Client: The target is a DUF721 domain-containing protein from a Saprospiraceae bacterium.

Target sequence: MKKNNEQKLNEILAEFKNQKQLKSNLIKKDIMQAWENIFGDFIKSYTLELRYIDNTVIVKLNSSSLKKELMMNRQKILDQLRQRLPELKIHDIEIR

Starting nanobody, numbered sequentially: EVQLVESGGGLVQAGGSLRLSCVASGIIISGRTMAWYRQPPGNERDWVATILGSNTHYADSVKGRFTVSRDNAKNTLYLQMNSLEPEDTATYYCWDAAGQIWGQGTLVTVSS

Co-folded model of the target and the binder:
């Protein structure tokens, strides 16, 4: 069966989107591993969400006291993430 | 200047107990996230235990045998180690999460 031009374009765009999603998931996994290596396994239960958008790591924590502690030393944490994941060229970290 | 100074290490027979201390200066440890790590001879530094506020967390290898606690009046973090095994032989380090500060370590040797 022949596919029309619109169907073929939609399949190409879907494949492109799937490749971007896979790369994004692998990057998140690498950042989460570095996060756990820096702080220890306990941090996993305090980390509600980890995202990587526009070369910025976004971490949401379920403890306001832990968030406050880590925000005070945000630059040191950013430096450790950059050292462990130099290929990502992480620009910033936000601790929410 | 923030400093963490560990003490209480030594030689102990398997099955024995030790209590490590980490005295902090330059910060008040009450409510802070603090941890113990250990570095076995020739190996990487491994996480042991964390205290965050009133919550405690332990590596699987030490659960039920080790207890992390603190005395806010003395500004001191403790690690009570019971039922020690030769595999617990390591240099033990105190760690401050927010400051990313390490102590100098105290050596624990567990003989069979």
């Amino acid at each position: 069966m022949k596919k029309n031009n619109e169907q073929k374009l939609n399949e190409i765009l879907a494949e492109f989107k799937n490749q971007k999603q896979l790369k994004s998931n692998l990057i998140k996994k690498d950042i989460m591993q570095a996060w756990e290596n820096i702080f220890g396994d306990f941090i996993k239960s305090y980390t509600l969400e980890l995202r990587y958008i526009d070369n910025t790591v976004i971490v949401k924590l379920n403890s306001s006291s832990l968030k406050k502690e880590l925000m005070m030393n945000r630059q040191k944490i950013l430096d450790q993430l950059r050292q462990r994941l130099p290929e990502l060229k992480i620009h910033d970290i936000e601790i929410r | 200047e923030v400093q963490l100074v560990e003490s209480g290490g030594g030689l102990v027979q398997a099955g024995g107990s030790l209590r490590l201390s980490c005295v902090a200066s330059g910060i008040i440890i009450s409510g802070r996230t603090m941890a113990w790590y250990r570095q076995p001879p020739g190996n990487e530094r491994d996480w042991v235990a964390t205290i965050l506020g009133s919550n405690t967390h332990y590596a699987d290898s030490v659960k039920g045998r080790f207890t992390v606690s603190r005395d806010n009046a003395k500004n001191t973090l403790y690690l009570q180690m019971n039922s020690l095994e030769p595999e617990d032989t390591a240099t033990y380090y105190c760690w401050d999460a927010a400051g990313q500060i390490w102590g100098q370590g105290t050596l624990v040797t567990v003989s069979s």

Consultant: All structures and outcomes here are model predictions, untested by experiment.

Client: After Arg32Thr in the binder's CDR1, is binding predicted to be more or less avid?

Consultant: Less avid, it seems. The replacement trades a long, positive side chain for a short, neutral one. Neither design has a reliable placement on the target, so contacts cannot explain the drop.

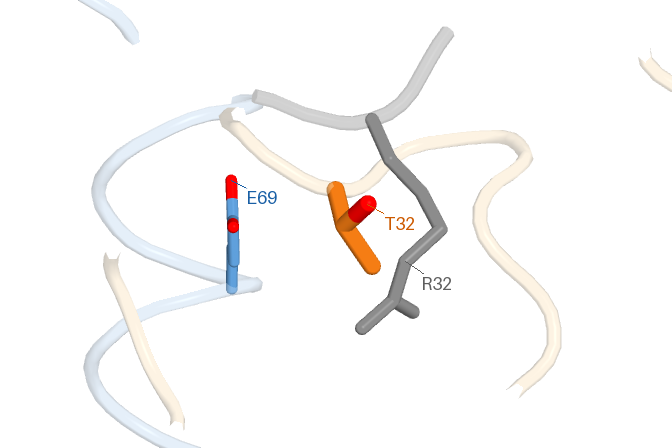
Arg32Thr and target Glu69, with the old side chain gray, the new one orange and target residues blue. The close-ups each come from a single predicted structure, whose polar contacts are dashed; the text follows the consensus of the predictions, so the two can differ.

Client: Does the Arg32Tyr candidate hold on to the target more tightly?

Consultant: Seemingly not; its predicted grip loosens. An aromatic ring also leaves the placement uncertain, so the starting design remains the running best.

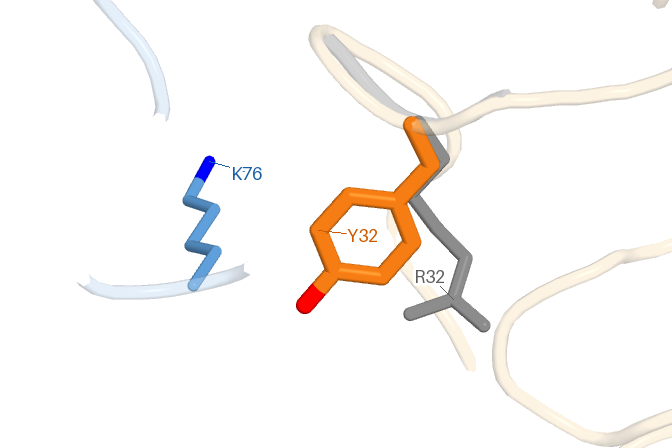
Arg32Tyr and target Lys76, with the old binder laid onto the new pose.

Client: Is Leu52His, in CDR2, predicted to strengthen or weaken binding?

Consultant: Predicted to strengthen it, and the binder now takes up a well-defined position. Its His52 rests against target Tyr46 and Leu66 and hydrogen-bonds to target Ser63. Histidine probably suits this partly polar spot because it offers both a flat face and hydrogen-bonding nitrogens, which leucine lacks. This becomes the running best.

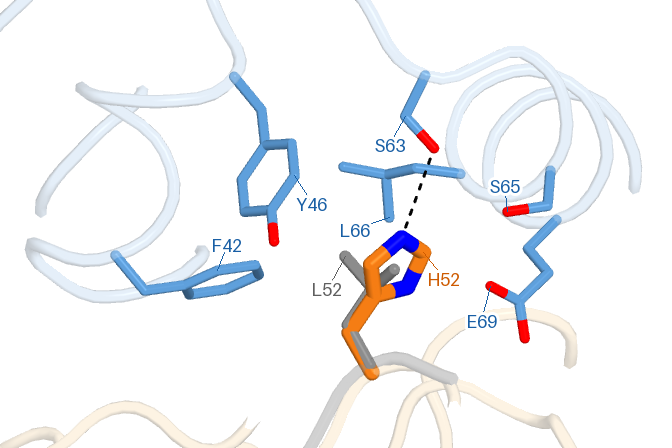
Leu52His with target Tyr46, Ser63 and Leu66.

Client: Is the His57Ile candidate worse at binding than the running best?

Consultant: Yes, it is predicted to be worse. In CDR2, His57 lies against target Phe42 and Tyr46 and hydrogen-bonds to the latter. With isoleucine, the binder's position becomes uncertain. A branched side chain may fit those aromatic residues less well than a flat ring.

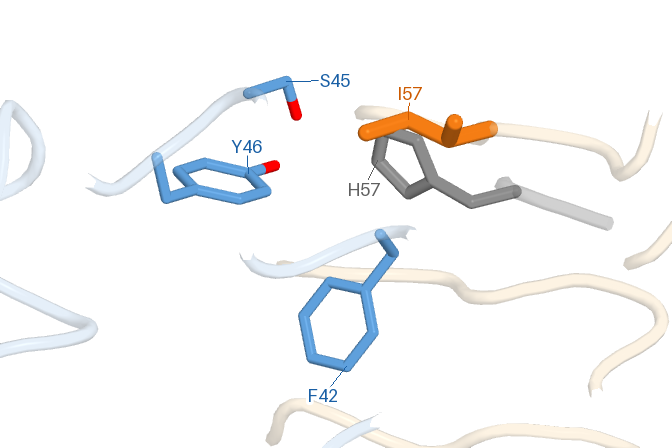
His57Ile with target Phe42, Ser45 and Tyr46.

Client: I'm deciding whether to order Gln100Met, in CDR3. Does it bind better or worse than the running best?

Consultant: Neither; predicted binding is about the same. Gln100 leans on target Lys76, and methionine also reaches target Asn73 and Ile77. Elsewhere, binder Asn55 gains a hydrogen bond to target Tyr46, while binder Tyr37 loses one to the backbone of target Phe39. The gains and loss may cancel, and Gln100 stays.

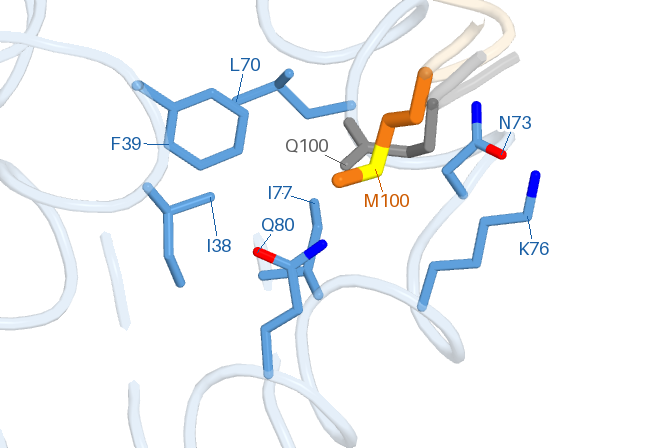
Gln100Met with target Asn73, Lys76 and Ile77.

Client: Is the Ala98Ile candidate predicted to bind more strongly?

Consultant: No, it appears to bind more weakly. Ala98, in CDR3, sits against target Glu69 while its backbone hydrogen-bonds to target Asn73. Isoleucine leaves no dependable arrangement, perhaps because such a close backbone approach allows little room for a side chain.

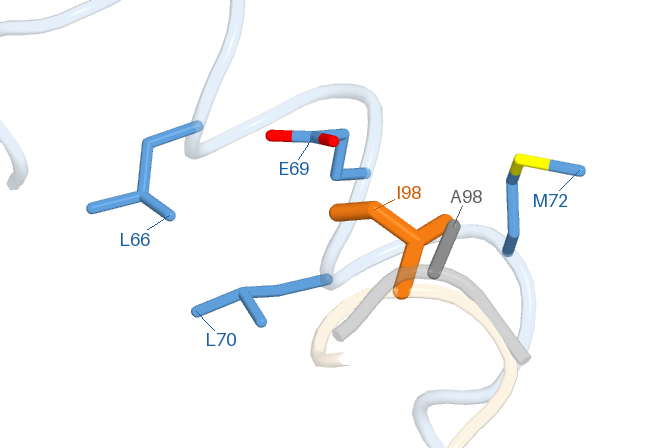
Ala98Ile laid onto the earlier pose, with target Leu66, Glu69, Leu70 and Met72.

Client: After Thr50Phe, in CDR2, does the binder bind more or less avidly?

Consultant: Less avidly, the predictions suggest. Thr50 nestles against target Phe42, and with phenylalanine the binder no longer settles in place. The large ring may crowd a spot that threonine already fills.

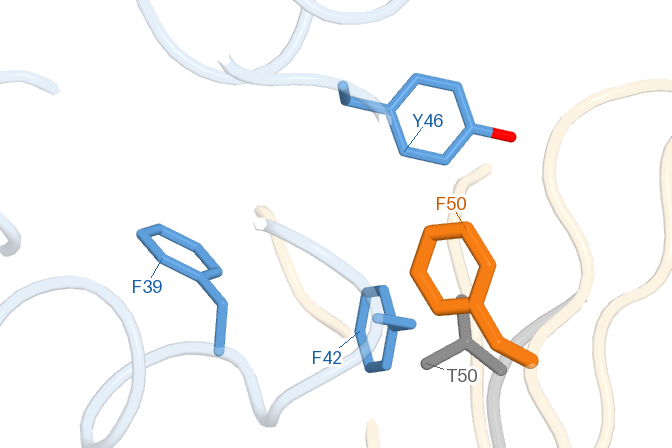
Thr50Phe with target Phe39, Phe42 and Tyr46.

Client: Does Gly31Leu + Gly99His hold on to the target more tightly?

Consultant: Seemingly not; its modelled grip loosens greatly. Gly31, in CDR1, has no consistent target contact, while the backbone of Gly99, in CDR3, hydrogen-bonds to target Lys76. The candidate cannot be placed reliably. Added bulk could distort either loop, but neither replacement can be singled out.

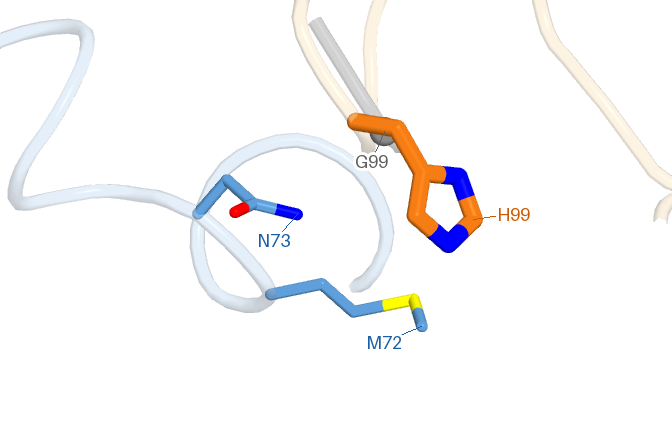
Gly99His laid onto the earlier pose, with target Met72 and Asn73.

Client: Is Thr33Ala, in CDR1, predicted to strengthen or weaken binding?

Consultant: Predicted to weaken it sharply. Thr33 touches target Phe42 and Leu66 and hydrogen-bonds to target Glu69 through both backbone and side chain. Alanine removes the hydroxyl and some nonpolar surface, and the arrangement becomes uncertain. Threonine apparently serves both the greasy patch and the acid beside it.

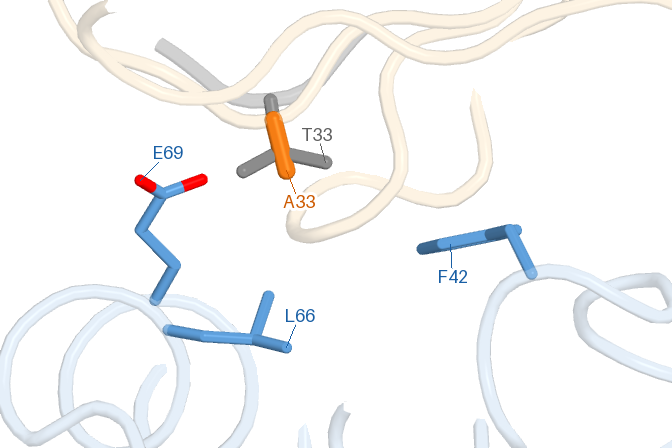
Thr33Ala with target Phe42, Leu66 and Glu69.

Client: Is the Arg32His candidate worse at binding than the running best?

Consultant: Yes, worse in the predictions. Arg32 only grazes target Glu69, yet histidine leaves the binder without a clear position. So faint a contact does not readily explain that.

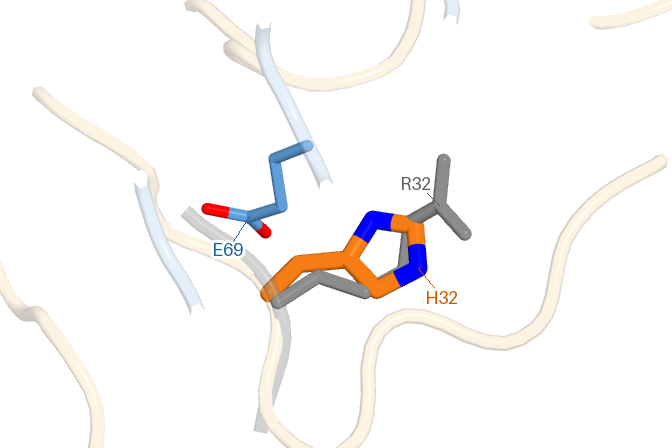
Arg32His with target Glu69.

Client: Suppose I order Trp95Tyr + Ala98His, both in CDR3. Is binding better or worse?

Consultant: Far worse; predicted binding drops steeply. Trp95 normally meets target Phe39, and Ala98 lies close to target Glu69 and Asn73. The candidate has no trustworthy placement. A smaller ring at 95 may cover less, and histidine may crowd position 98, but their effects cannot be separated.

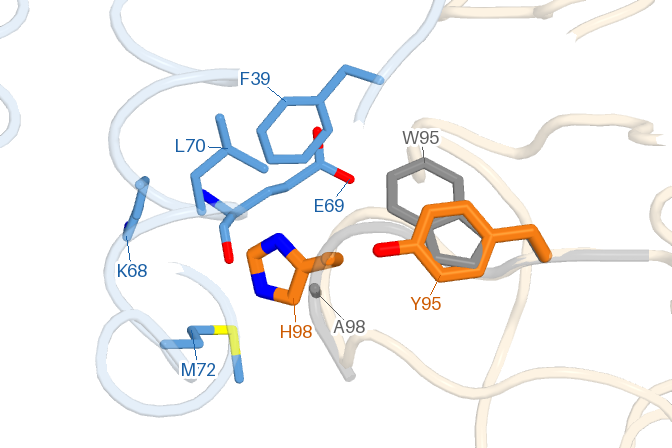
Trp95Tyr + Ala98His laid onto the earlier pose, with target Phe39, Glu69 and Met72.

Client: Is the Arg32Leu candidate predicted to bind more strongly?

Consultant: No, it appears to bind more weakly, and its position is again unclear. Threonine, tyrosine, histidine and leucine all lack arginine's full positive charge, so attraction to target Glu69 may matter. With so little contact, that remains a guess.

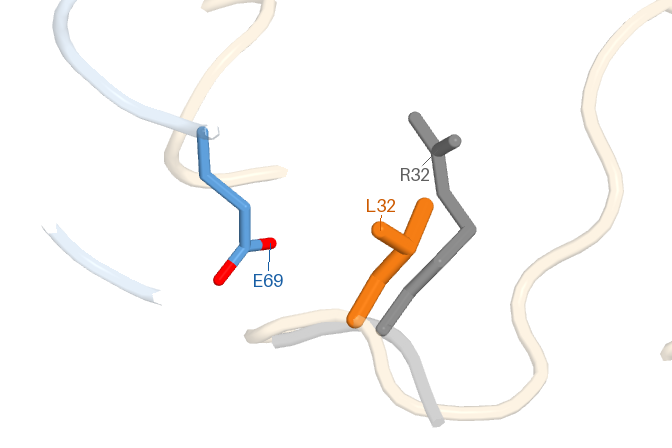
Arg32Leu with target Glu69.

Client: After Asn55Tyr, in CDR2, is binding more or less avid?

Consultant: Less avid, going by the predictions. Asn55 just brushes target Tyr46, and with tyrosine the complex is poorly defined. The ring may be awkward in this loop, though the contacts offer little explanation.

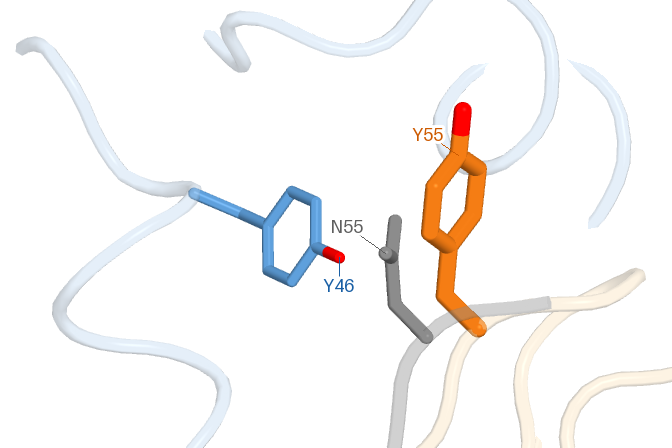
Asn55Tyr with target Tyr46.

Client: Does Thr50Ile + His57Ala hold on more tightly?

Consultant: Seemingly not; its computed grip is much looser. Both original residues touch target Phe42, and His57 also engages target Tyr46. The pair removes a hydroxyl and a ring from this patch, leaving no convincing placement. Either replacement, or both, could be responsible.

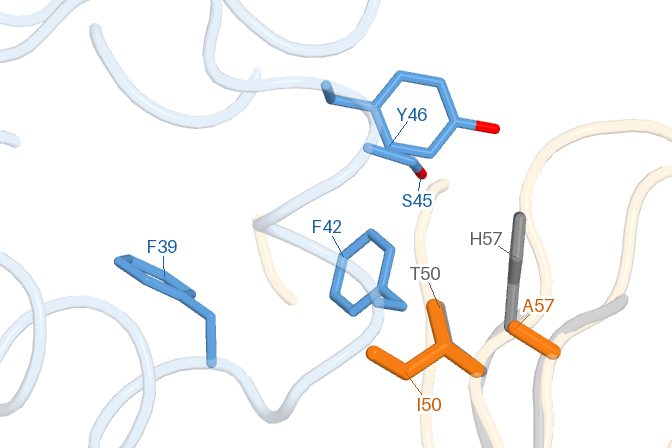
Thr50Ile + His57Ala laid onto the earlier pose, with target Phe42 and Tyr46.

Client: Is Gln100Trp predicted to strengthen or weaken binding?

Consultant: Predicted to strengthen it greatly. Where glutamine meets only target Lys76, tryptophan spans target Phe39, Asn73, Lys76 and Ile77. Methionine does not reach Phe39, so the broad ring's coverage of this hydrophobic patch plausibly makes the difference.

Elsewhere, binder Trp47 gains contact with target Phe39, and new hydrogen bonds link binder Asn55 to target Tyr46 and the binder's Ala97 backbone to target Asn73. Binder Tyr37 and Gly99 lose their hydrogen bonds to the target's Phe39 backbone and Lys76, respectively. The running best now carries Leu52His + Gln100Trp.

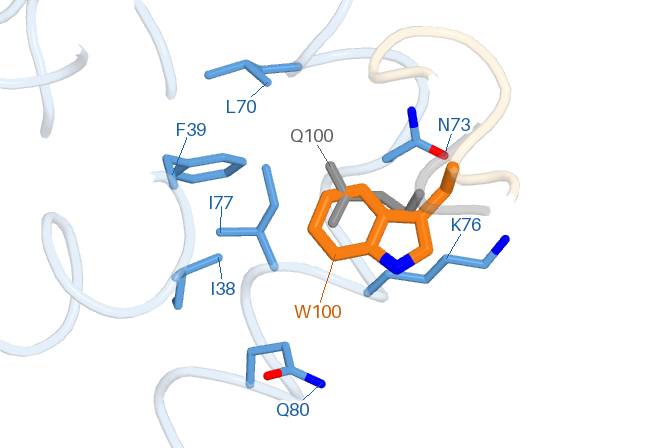
Gln100Trp with target Phe39, Asn73, Lys76 and Ile77.

Client: Is Ala97Gly, in CDR3, worse at binding than the running best?

Consultant: Yes, it is expected to be worse. The backbone hydrogen bond to target Asn73 survives, so the contacts do not explain the drop. Glycine may make the loop floppier and costlier to hold in place.

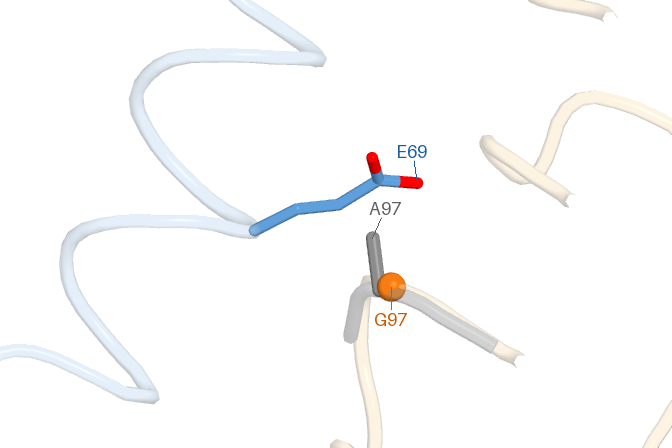
Ala97Gly with target Glu69.

Client: If I order His52Arg, should binding be better or worse?

Consultant: Worse; predicted binding drops. Arginine keeps histidine's contacts with target Tyr46, Leu66 and Ser63, adding a hydrogen bond to target Ser65 and a salt bridge with target Glu69. However, binder Thr33 loses touch with target Leu66, and binder Asn55 loses its hydrogen bond to target Tyr46. The longer side chain may gain its polar contacts at the expense of its neighbours' fit, so His52 stays.

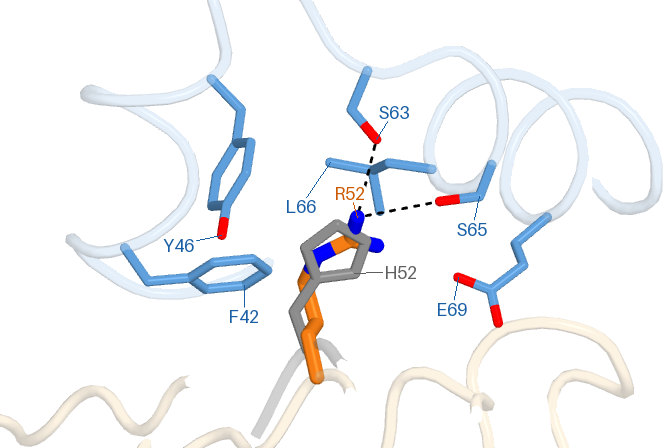
His52Arg with target Tyr46, Ser63, Ser65, Leu66 and Glu69.

Client: Is His57Phe + Gly99Ser predicted to bind more strongly?

Consultant: Yes, it appears to bind more strongly. Phe57 gives up histidine's hydrogen bond to target Tyr46, but still lies against target Phe42 and Tyr46 and also reaches target Ser45. Gly99 skims target Asn73 and Lys76, whereas Ser99 skims only Asn73. Given the isoleucine result, a flat ring at 57 may matter more than the hydrogen bond, but neither replacement can be credited alone. Both are kept.

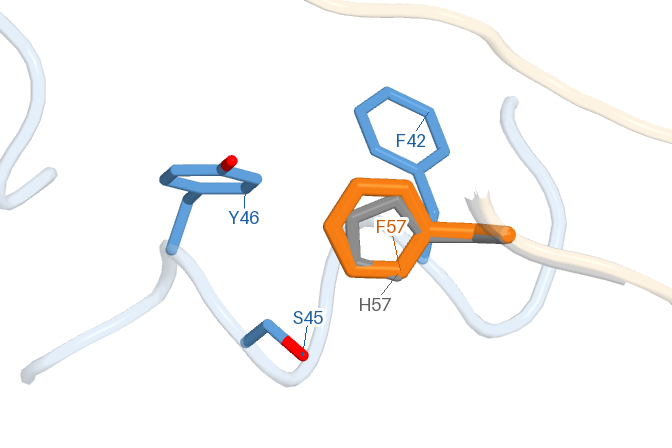
His57Phe with target Phe42, Ser45 and Tyr46.

Client: Which design is best overall?

Consultant: That last candidate, carrying Leu52His + His57Phe + Gly99Ser + Gln100Trp. It is predicted to bind far better than the starting design, with a confidently modelled interface.

Final sequence: EVQLVESGGGLVQAGGSLRLSCVASGIIISGRTMAWYRQPPGNERDWVATIHGSNTFYADSVKGRFTVSRDNAKNTLYLQMNSLEPEDTATYYCWDAASWIWGQGTLVTVSS

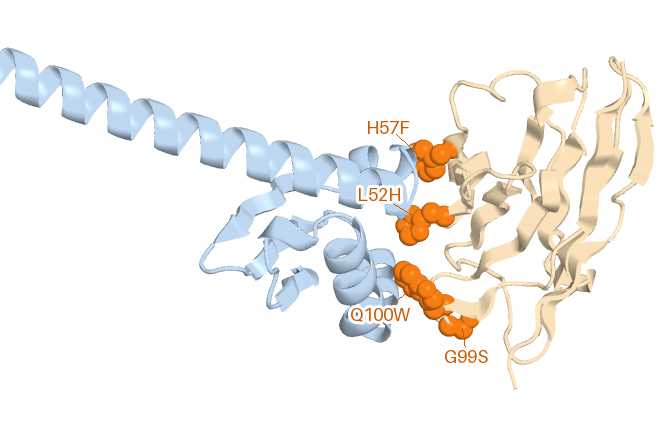
The final complex, with the target pale blue, the binder pale orange and side chains that differ from the start as orange spheres.

Client: What does this target want from a binder?

Consultant: The predictions favor covering its hydrophobic, largely helical surface with rings, supported by small polar residues. Around target Phe39, they favor a broad aromatic at binder position 100, reaching target Ile77, alongside binder Trp95 and framework Trp47. Around target Phe42, Tyr46 and Leu66, they favor a flat ring at binder position 57, a compact threonine at 50 and a hydrogen-bonding histidine at 52.

Binder Thr33 links that patch to target Glu69, and the backbones of binder Ala97 and Ala98 hold target Asn73. Binder Asn55 and framework Tyr37 add hydrogen bonds to target Tyr46 and the target's Ile38 backbone. Binder Asp60 sits near the like-charged target Asp41, a possible liability that no candidate addresses.

On the binder, the predictions argue against bulk at 50, 55 or 98, glycine at 97, trimming Thr33 and replacing Arg32. They also caution against a long side chain at 52, where an extra salt bridge comes with a poorer overall fit.